Researcher: What surface does this 70-residue minibinder cover on its target, a bacterial phosphoesterase?

The target sequence: MKLGVLSDTHNNLTALEQALALFRQEKVDWLIHCGDITTPETASAMGEFPVWHAVGNGDFASGEIRAVFQRFNPLNQSALVVTGVLGGISIAVTHGHLPGKVTELVQSGQYAYVFYGHSHRRKAQKVGNTWLINPGALGGLRPEAPSVYLIDLESGDSGFFLVPGS

The starting binder: MSERLLTPEENEEMFRDYDRFMKGMKGVVKEVWKLMRELGLSEEDRFRIERRMFDMLARMWARMYEAKHR

Predicted starting complex, target first:
């Protein structure tokens, strides 16, 4: 099971298409979008992949975005917090704009990975038995170059990849 | 001890309540977007204002949601 993790797209379709090209090349099985897409039209660009989407503060049309994902694939999820098992690995996703939610998920000790966004800053930090990961931002105001995170849950190979866009 | 996580049903209710709240704020948000365009603010300033607005709305929702489910 290979995951493509991305966040804070903020309608940057150029960066999103480059991220999707990378994910096709790397044979990613599932996308984790950590929030702030922020339109139904931009969400539809991810339609070729199964998606777990955590609703961000900028995902204002949250019901419409969920409907787009669900029309492409009934296994897609879009919620304030998404949890479940992919490739035998427990995962939680939340954007990071809800006070205390990221900390709550990490401190629960129930997930191998907690993915988040919102800060537009990359992070990969192990806290207890949980990896806390922010892929960085594809769009919006970015203090860092645009990036995504790739992980092969079987081999453990993982890392950030810069995405040329803008 | 581990914290109690929401059931699938509770998580779905949380999403629907959030979506309902944000829909209720749509008119205000659109007027703010329109005003920022009319004032000719930089992309950076528009993004900063928008982010503060959405963070405030999410905090308002969280307080209201917690009050309903105490």

Modeller: Its two helices lie across a patch made largely of loops, including the target's N57, F60, H97 and L141, with L80 and the helical R66 also covered. All structures and binding changes here are computer predictions, not laboratory measurements.

Researcher: What does E44K+R51L+D55T do in the binder's second helix?

Modeller: E44 touches target L141, while R51 and D55 hydrogen-bond to the target's H118 backbone and N57, respectively. The variant ranks lower than the start, which remains our reference, the best design so far. K44 and T55 keep those contacts, but L51 trades its bond for contact with target H10. No single substitution can be blamed.

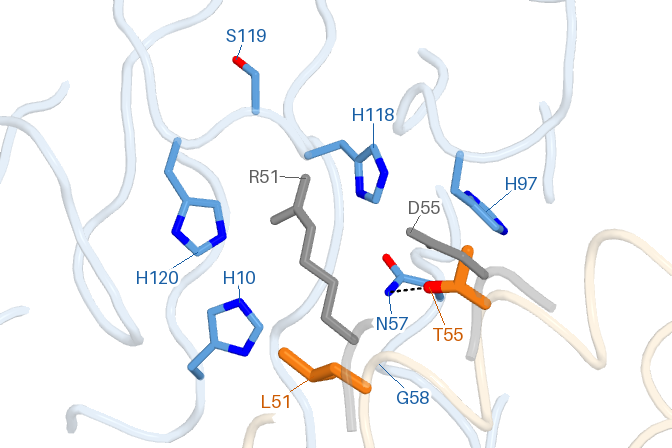
R51L+D55T near target H10, N57 and H118, with old side chains gray, new ones orange and target residues blue. Each close-up shows one of several predicted models, with close polar atoms joined by dashes; only those that persist from model to model count as bonds in the text.

Researcher: And Y18W, in the first helix?

Modeller: Y18 rests against target L80 and hydrogen-bonds to target H97. This variant ranks higher and becomes the reference. W18 touches the target's V55, N57, L80 and H97, so its broader ring probably gains enough packing to outweigh the lost bond. Binder W33 also picks up target F60.

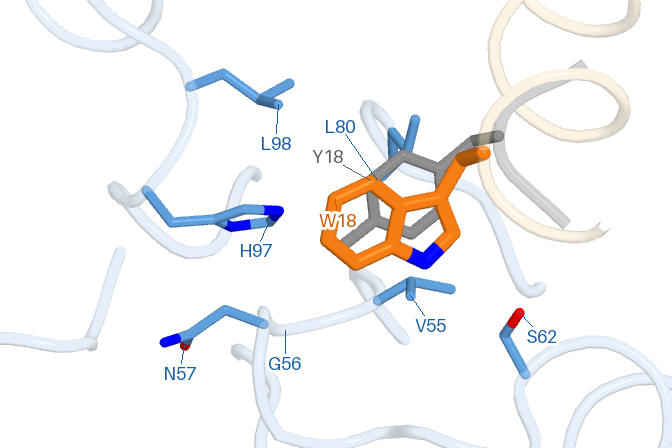
Y18W among target V55, N57, L80 and H97.

Researcher: What about M1L, in the opening loop?

Modeller: M1 has no lasting contact with the target. The ranking is essentially unchanged, probably because leucine finds no partner either.

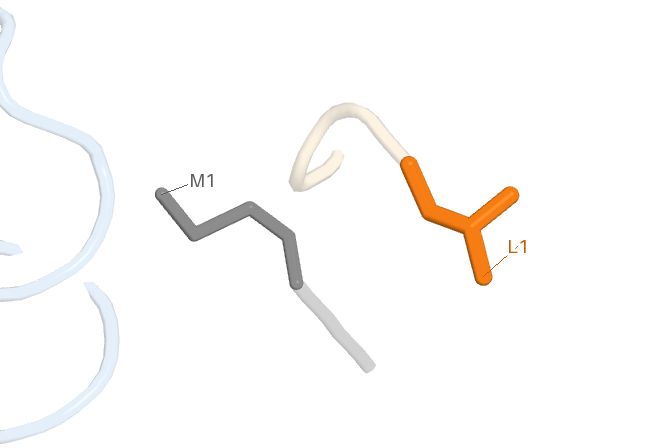
M1L, with the old binder overlaid on the new pose and no target residue close enough to draw.

Researcher: Suppose it comes as M1L+R51S+A58S?

Modeller: Besides the free M1, this replaces R51, bonded to the target's H118 backbone, and A58, which meets target H97. It ranks about level with the reference. S51 loses the bond, S58 only grazes target N57 and H97, and binder E44 regains target L141. The arginine's bond seems dispensable, at least in this combination.

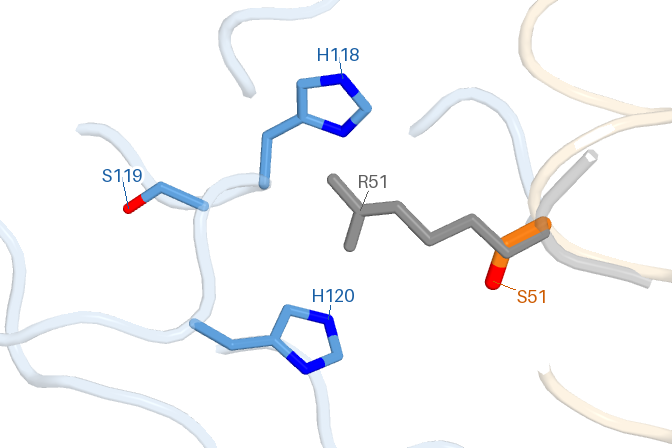
R51S beside target H118, S119 and H120.

Researcher: How does N11M+E12Q+M14W fare in the first helix?

Modeller: N11 hydrogen-bonds to the target's V81 backbone, E12 forms a salt bridge with target R66, and M14 lies against target L80. The variant ranks far lower, and the binder cannot be placed reliably. Losing two polar links while adding bulk could explain that, though the effects are inseparable.

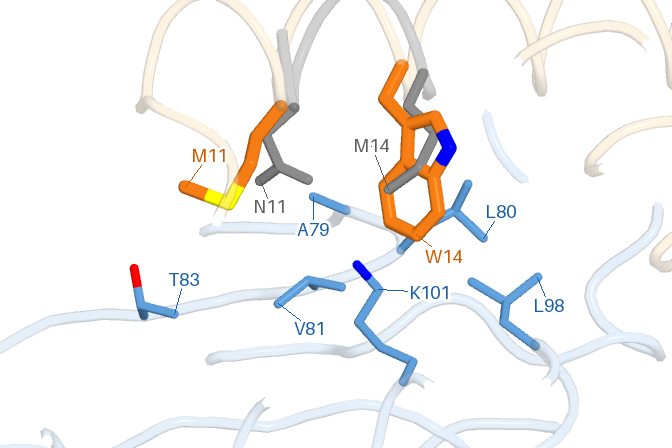
N11M+M14W near target A79, L80 and V81.

Researcher: And N11Y+D19Y+M22W, along the same helix?

Modeller: N11 has that backbone bond, D19 hydrogen-bonds to target S62 and the G63 backbone, and M22 touches target F60. This also ranks far lower, leaving no trustworthy pose to inspect. Three large aromatics may not fit where slimmer side chains sit close to the target.

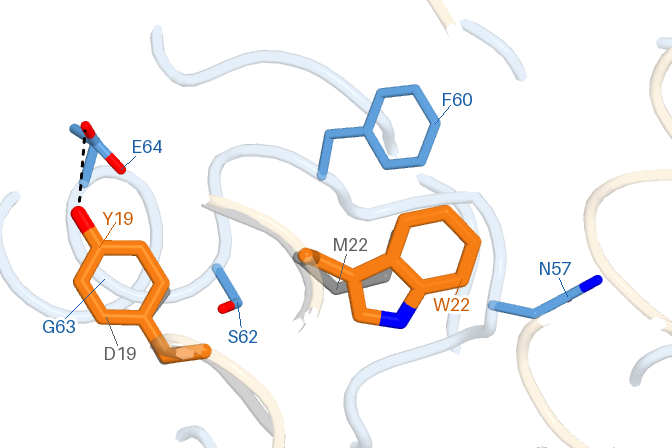
D19Y+M22W near target F60, S62 and G63.

Researcher: What happens with M1L+M14L+F54L?

Modeller: M1 is free, M14 meets target L80, and F54, in the second helix, covers target N57, G58 and F60. The combination ranks lower. L1 reaches target L98 and L14 keeps L80, but L54 retains only N57, and binder W18 loses target V55. Thinner coverage of that loop is a plausible cause.

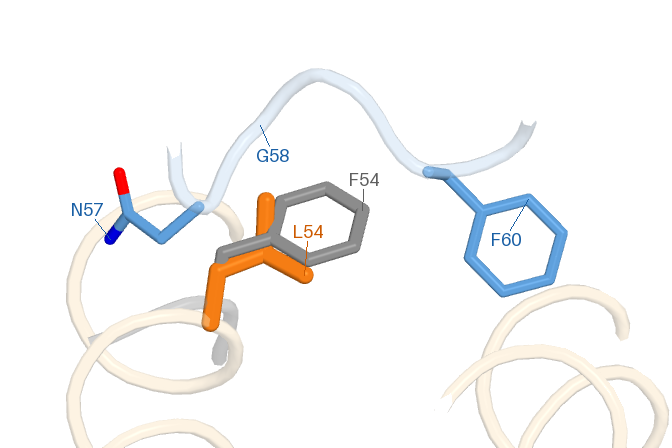
F54L beside target N57, G58 and F60.

Researcher: What about F54M alone?

Modeller: That replaces the same ring over the same loop, and it ranks lower too. M54 holds target N57 and F60 but, like leucine, misses G58. A flat ring probably fits against glycine's exposed backbone better than either aliphatic chain.

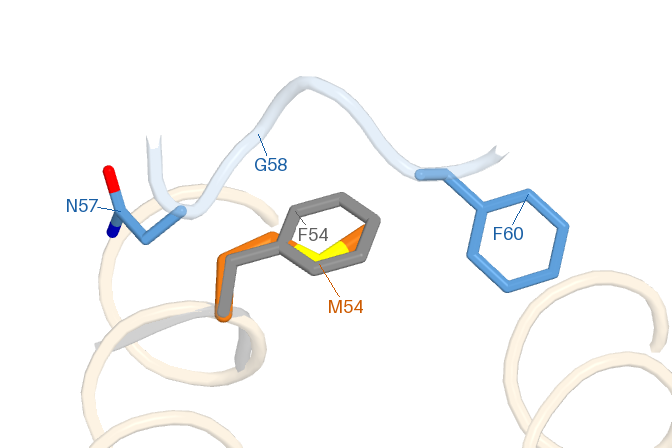
F54M beside target N57, G58 and F60.

Researcher: Does K26R change anything?

Modeller: K26, in the first helix, leans on target F60. The variant roughly ties with the reference. R26 makes the same contact, suggesting that either long, positive side chain serves here.

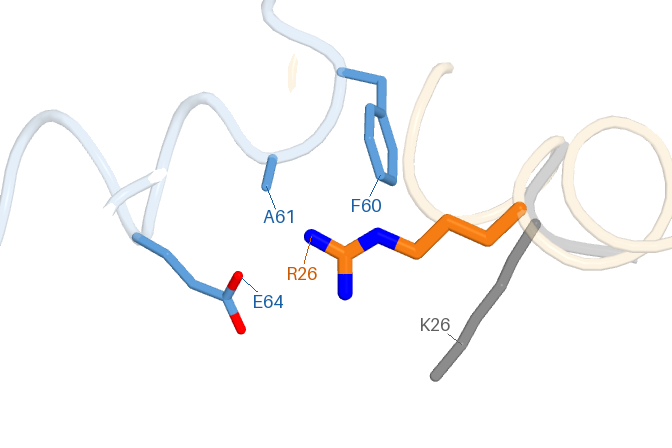
K26R near target F60, A61 and E64.

Researcher: And M1H+M22D+W61V?

Modeller: M1 has no regular partner, M22 meets target F60, and W61, in the second helix, lies against target L80 and L98. The result ranks far lower, with no dependable placement. A charge beside phenylalanine and a much smaller side chain beside two leucines could each spoil hydrophobic packing.

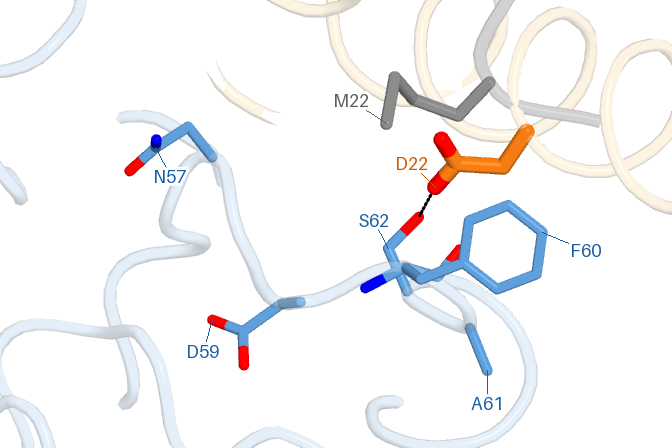
M22D near target D59, F60 and A61.

Researcher: What does K23R do?

Modeller: K23 sits in the first helix without consistently reaching the target. The rank holds about steady. R23 makes no lasting contact either, which likely explains why.

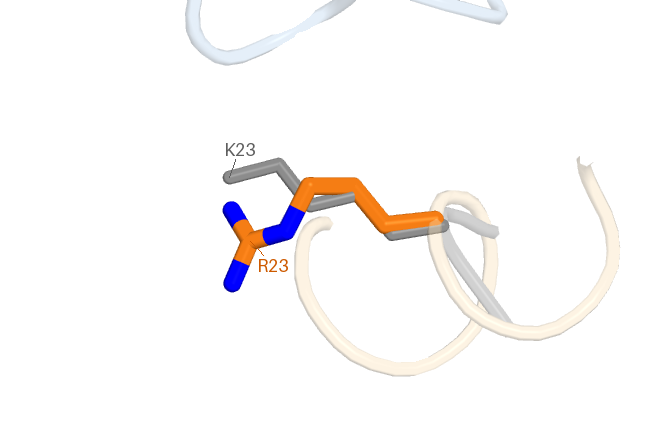
K23R, with no target residue near enough to show.

Researcher: How about M1L+F47E+M60R?

Modeller: Neither methionine engages the target, while F47, in the second helix, contacts target G140 and L141. The variant ranks much the same. E47 keeps both contacts and adds a hydrogen bond to the L141 backbone, while L1 and R60 stay free. An aromatic ring appears optional at this spot.

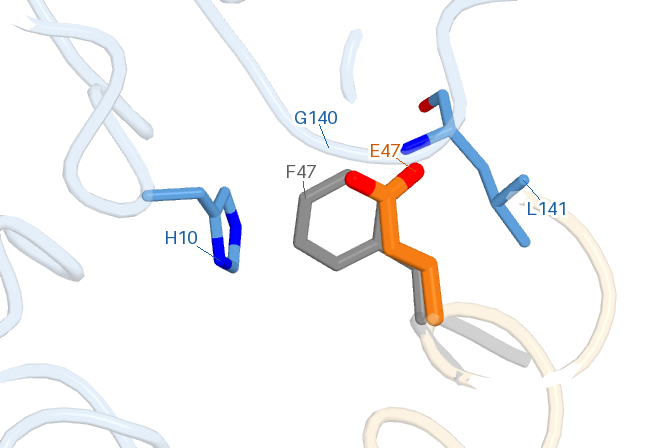
F47E near target H10, G140 and L141.

Researcher: What if E44R reverses a charge nearby?

Modeller: In the reference, E44 only brushes target L141. There is no real change in rank. R44 is just as peripheral, so charge here seems unimportant. Binder W33 loses target F60 without evident cost.

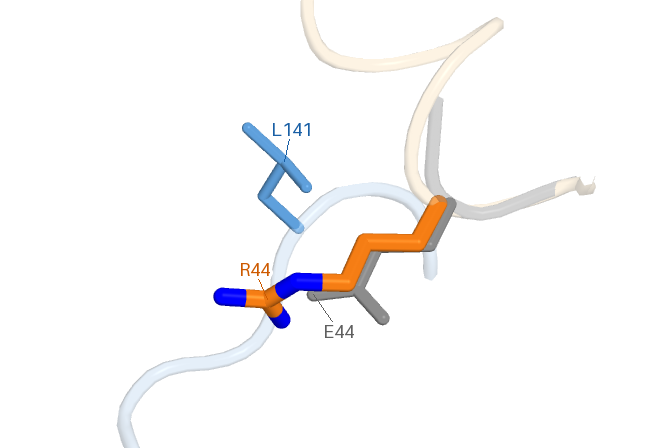
E44R beside target L141.

Researcher: What comes of E3G+K26R+V29I?

Modeller: E3, in the opening loop, sits near the similarly negative target E104, while K26 and V29 touch target F60. This ranks higher and becomes the reference, carrying Y18W along. R26 now meets target A61 and forms a salt bridge with target E64, while G3 and I29 only skim their old neighbours. Binder L5 gains a backbone hydrogen bond to target E104 and leaves Q110 and Y111. Less repulsion and the new polar links may all help, but K26R alone makes no difference, so the credit belongs to the set.

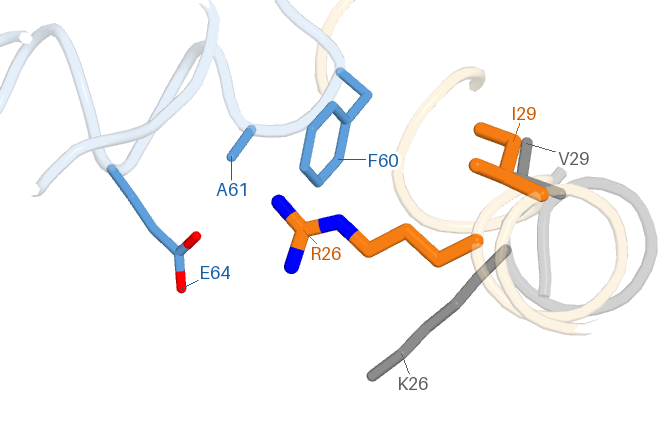
K26R+V29I near target F60, A61 and E64.

Researcher: On that background, what does M1L+M14L+L39A do?

Modeller: M1 now grazes target L98 and P99, M14 contacts target L80, and L39, in the first helix, has no stable target contact. The ranking stays about even. L1 settles against L98, L14 keeps L80, and A39 stays free. This supports F54L as the likely problem in M1L+M14L+F54L.

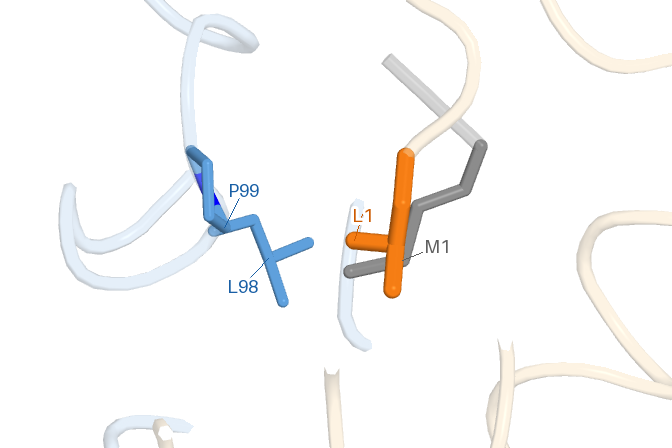
M1L beside target L98 and P99.

Researcher: And K23R on this reference?

Modeller: K23 still lacks a target partner, and the variant again ranks about equal. Arginine finds none either, so the position probably lies outside the interface.

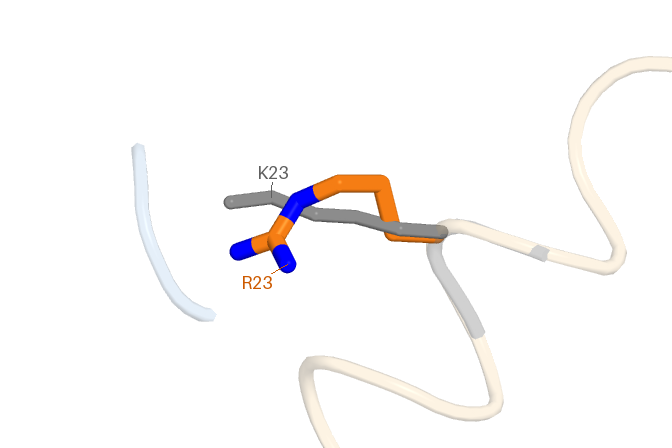
K23R, with no target residue within drawing distance.

Researcher: Which design is best overall?

Modeller: The one carrying E3G+Y18W+K26R+V29I, which ranks higher than the start and has a confidently predicted interface.

Its sequence: MSGRLLTPEENEEMFRDWDRFMKGMRGVIKEVWKLMRELGLSEEDRFRIERRMFDMLARMWARMYEAKHR

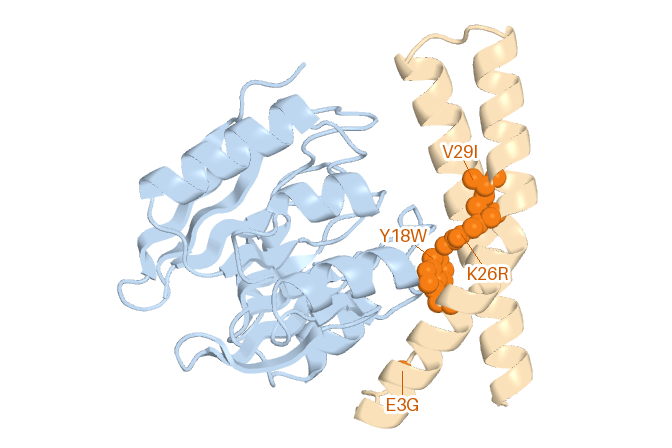
The final complex, with the target pale blue, the binder pale orange and the side chains changed by E3G+Y18W+K26R+V29I as orange spheres.

Researcher: So what does this target want from a binder?

Modeller: The predictions favor aromatic rings around the target's N57 loop. Single substitutions give the clearest evidence: tryptophan over tyrosine at binder position 18, and phenylalanine over methionine at 54. They also favor hydrophobic cover for the target's F60, L80 and L98, supplied by binder M22, W61 and methionine or leucine at 14.

Around that core, the favored designs keep binder N11, E12, D19 and D55 as polar partners for the target's V81 backbone, R66, S62 and N57, respectively, and combine G3, R26 and I29. Those preferences rest on grouped substitutions, so each position's share is uncertain. Binder positions 1, 23, 44, 47 and 51 tolerate at least some change. For predicted binding, avoid crowding the first helix's contact face with several bulky residues while removing its polar links, giving up the ring at 54, or pairing a charge at 22 with a small side chain at 61.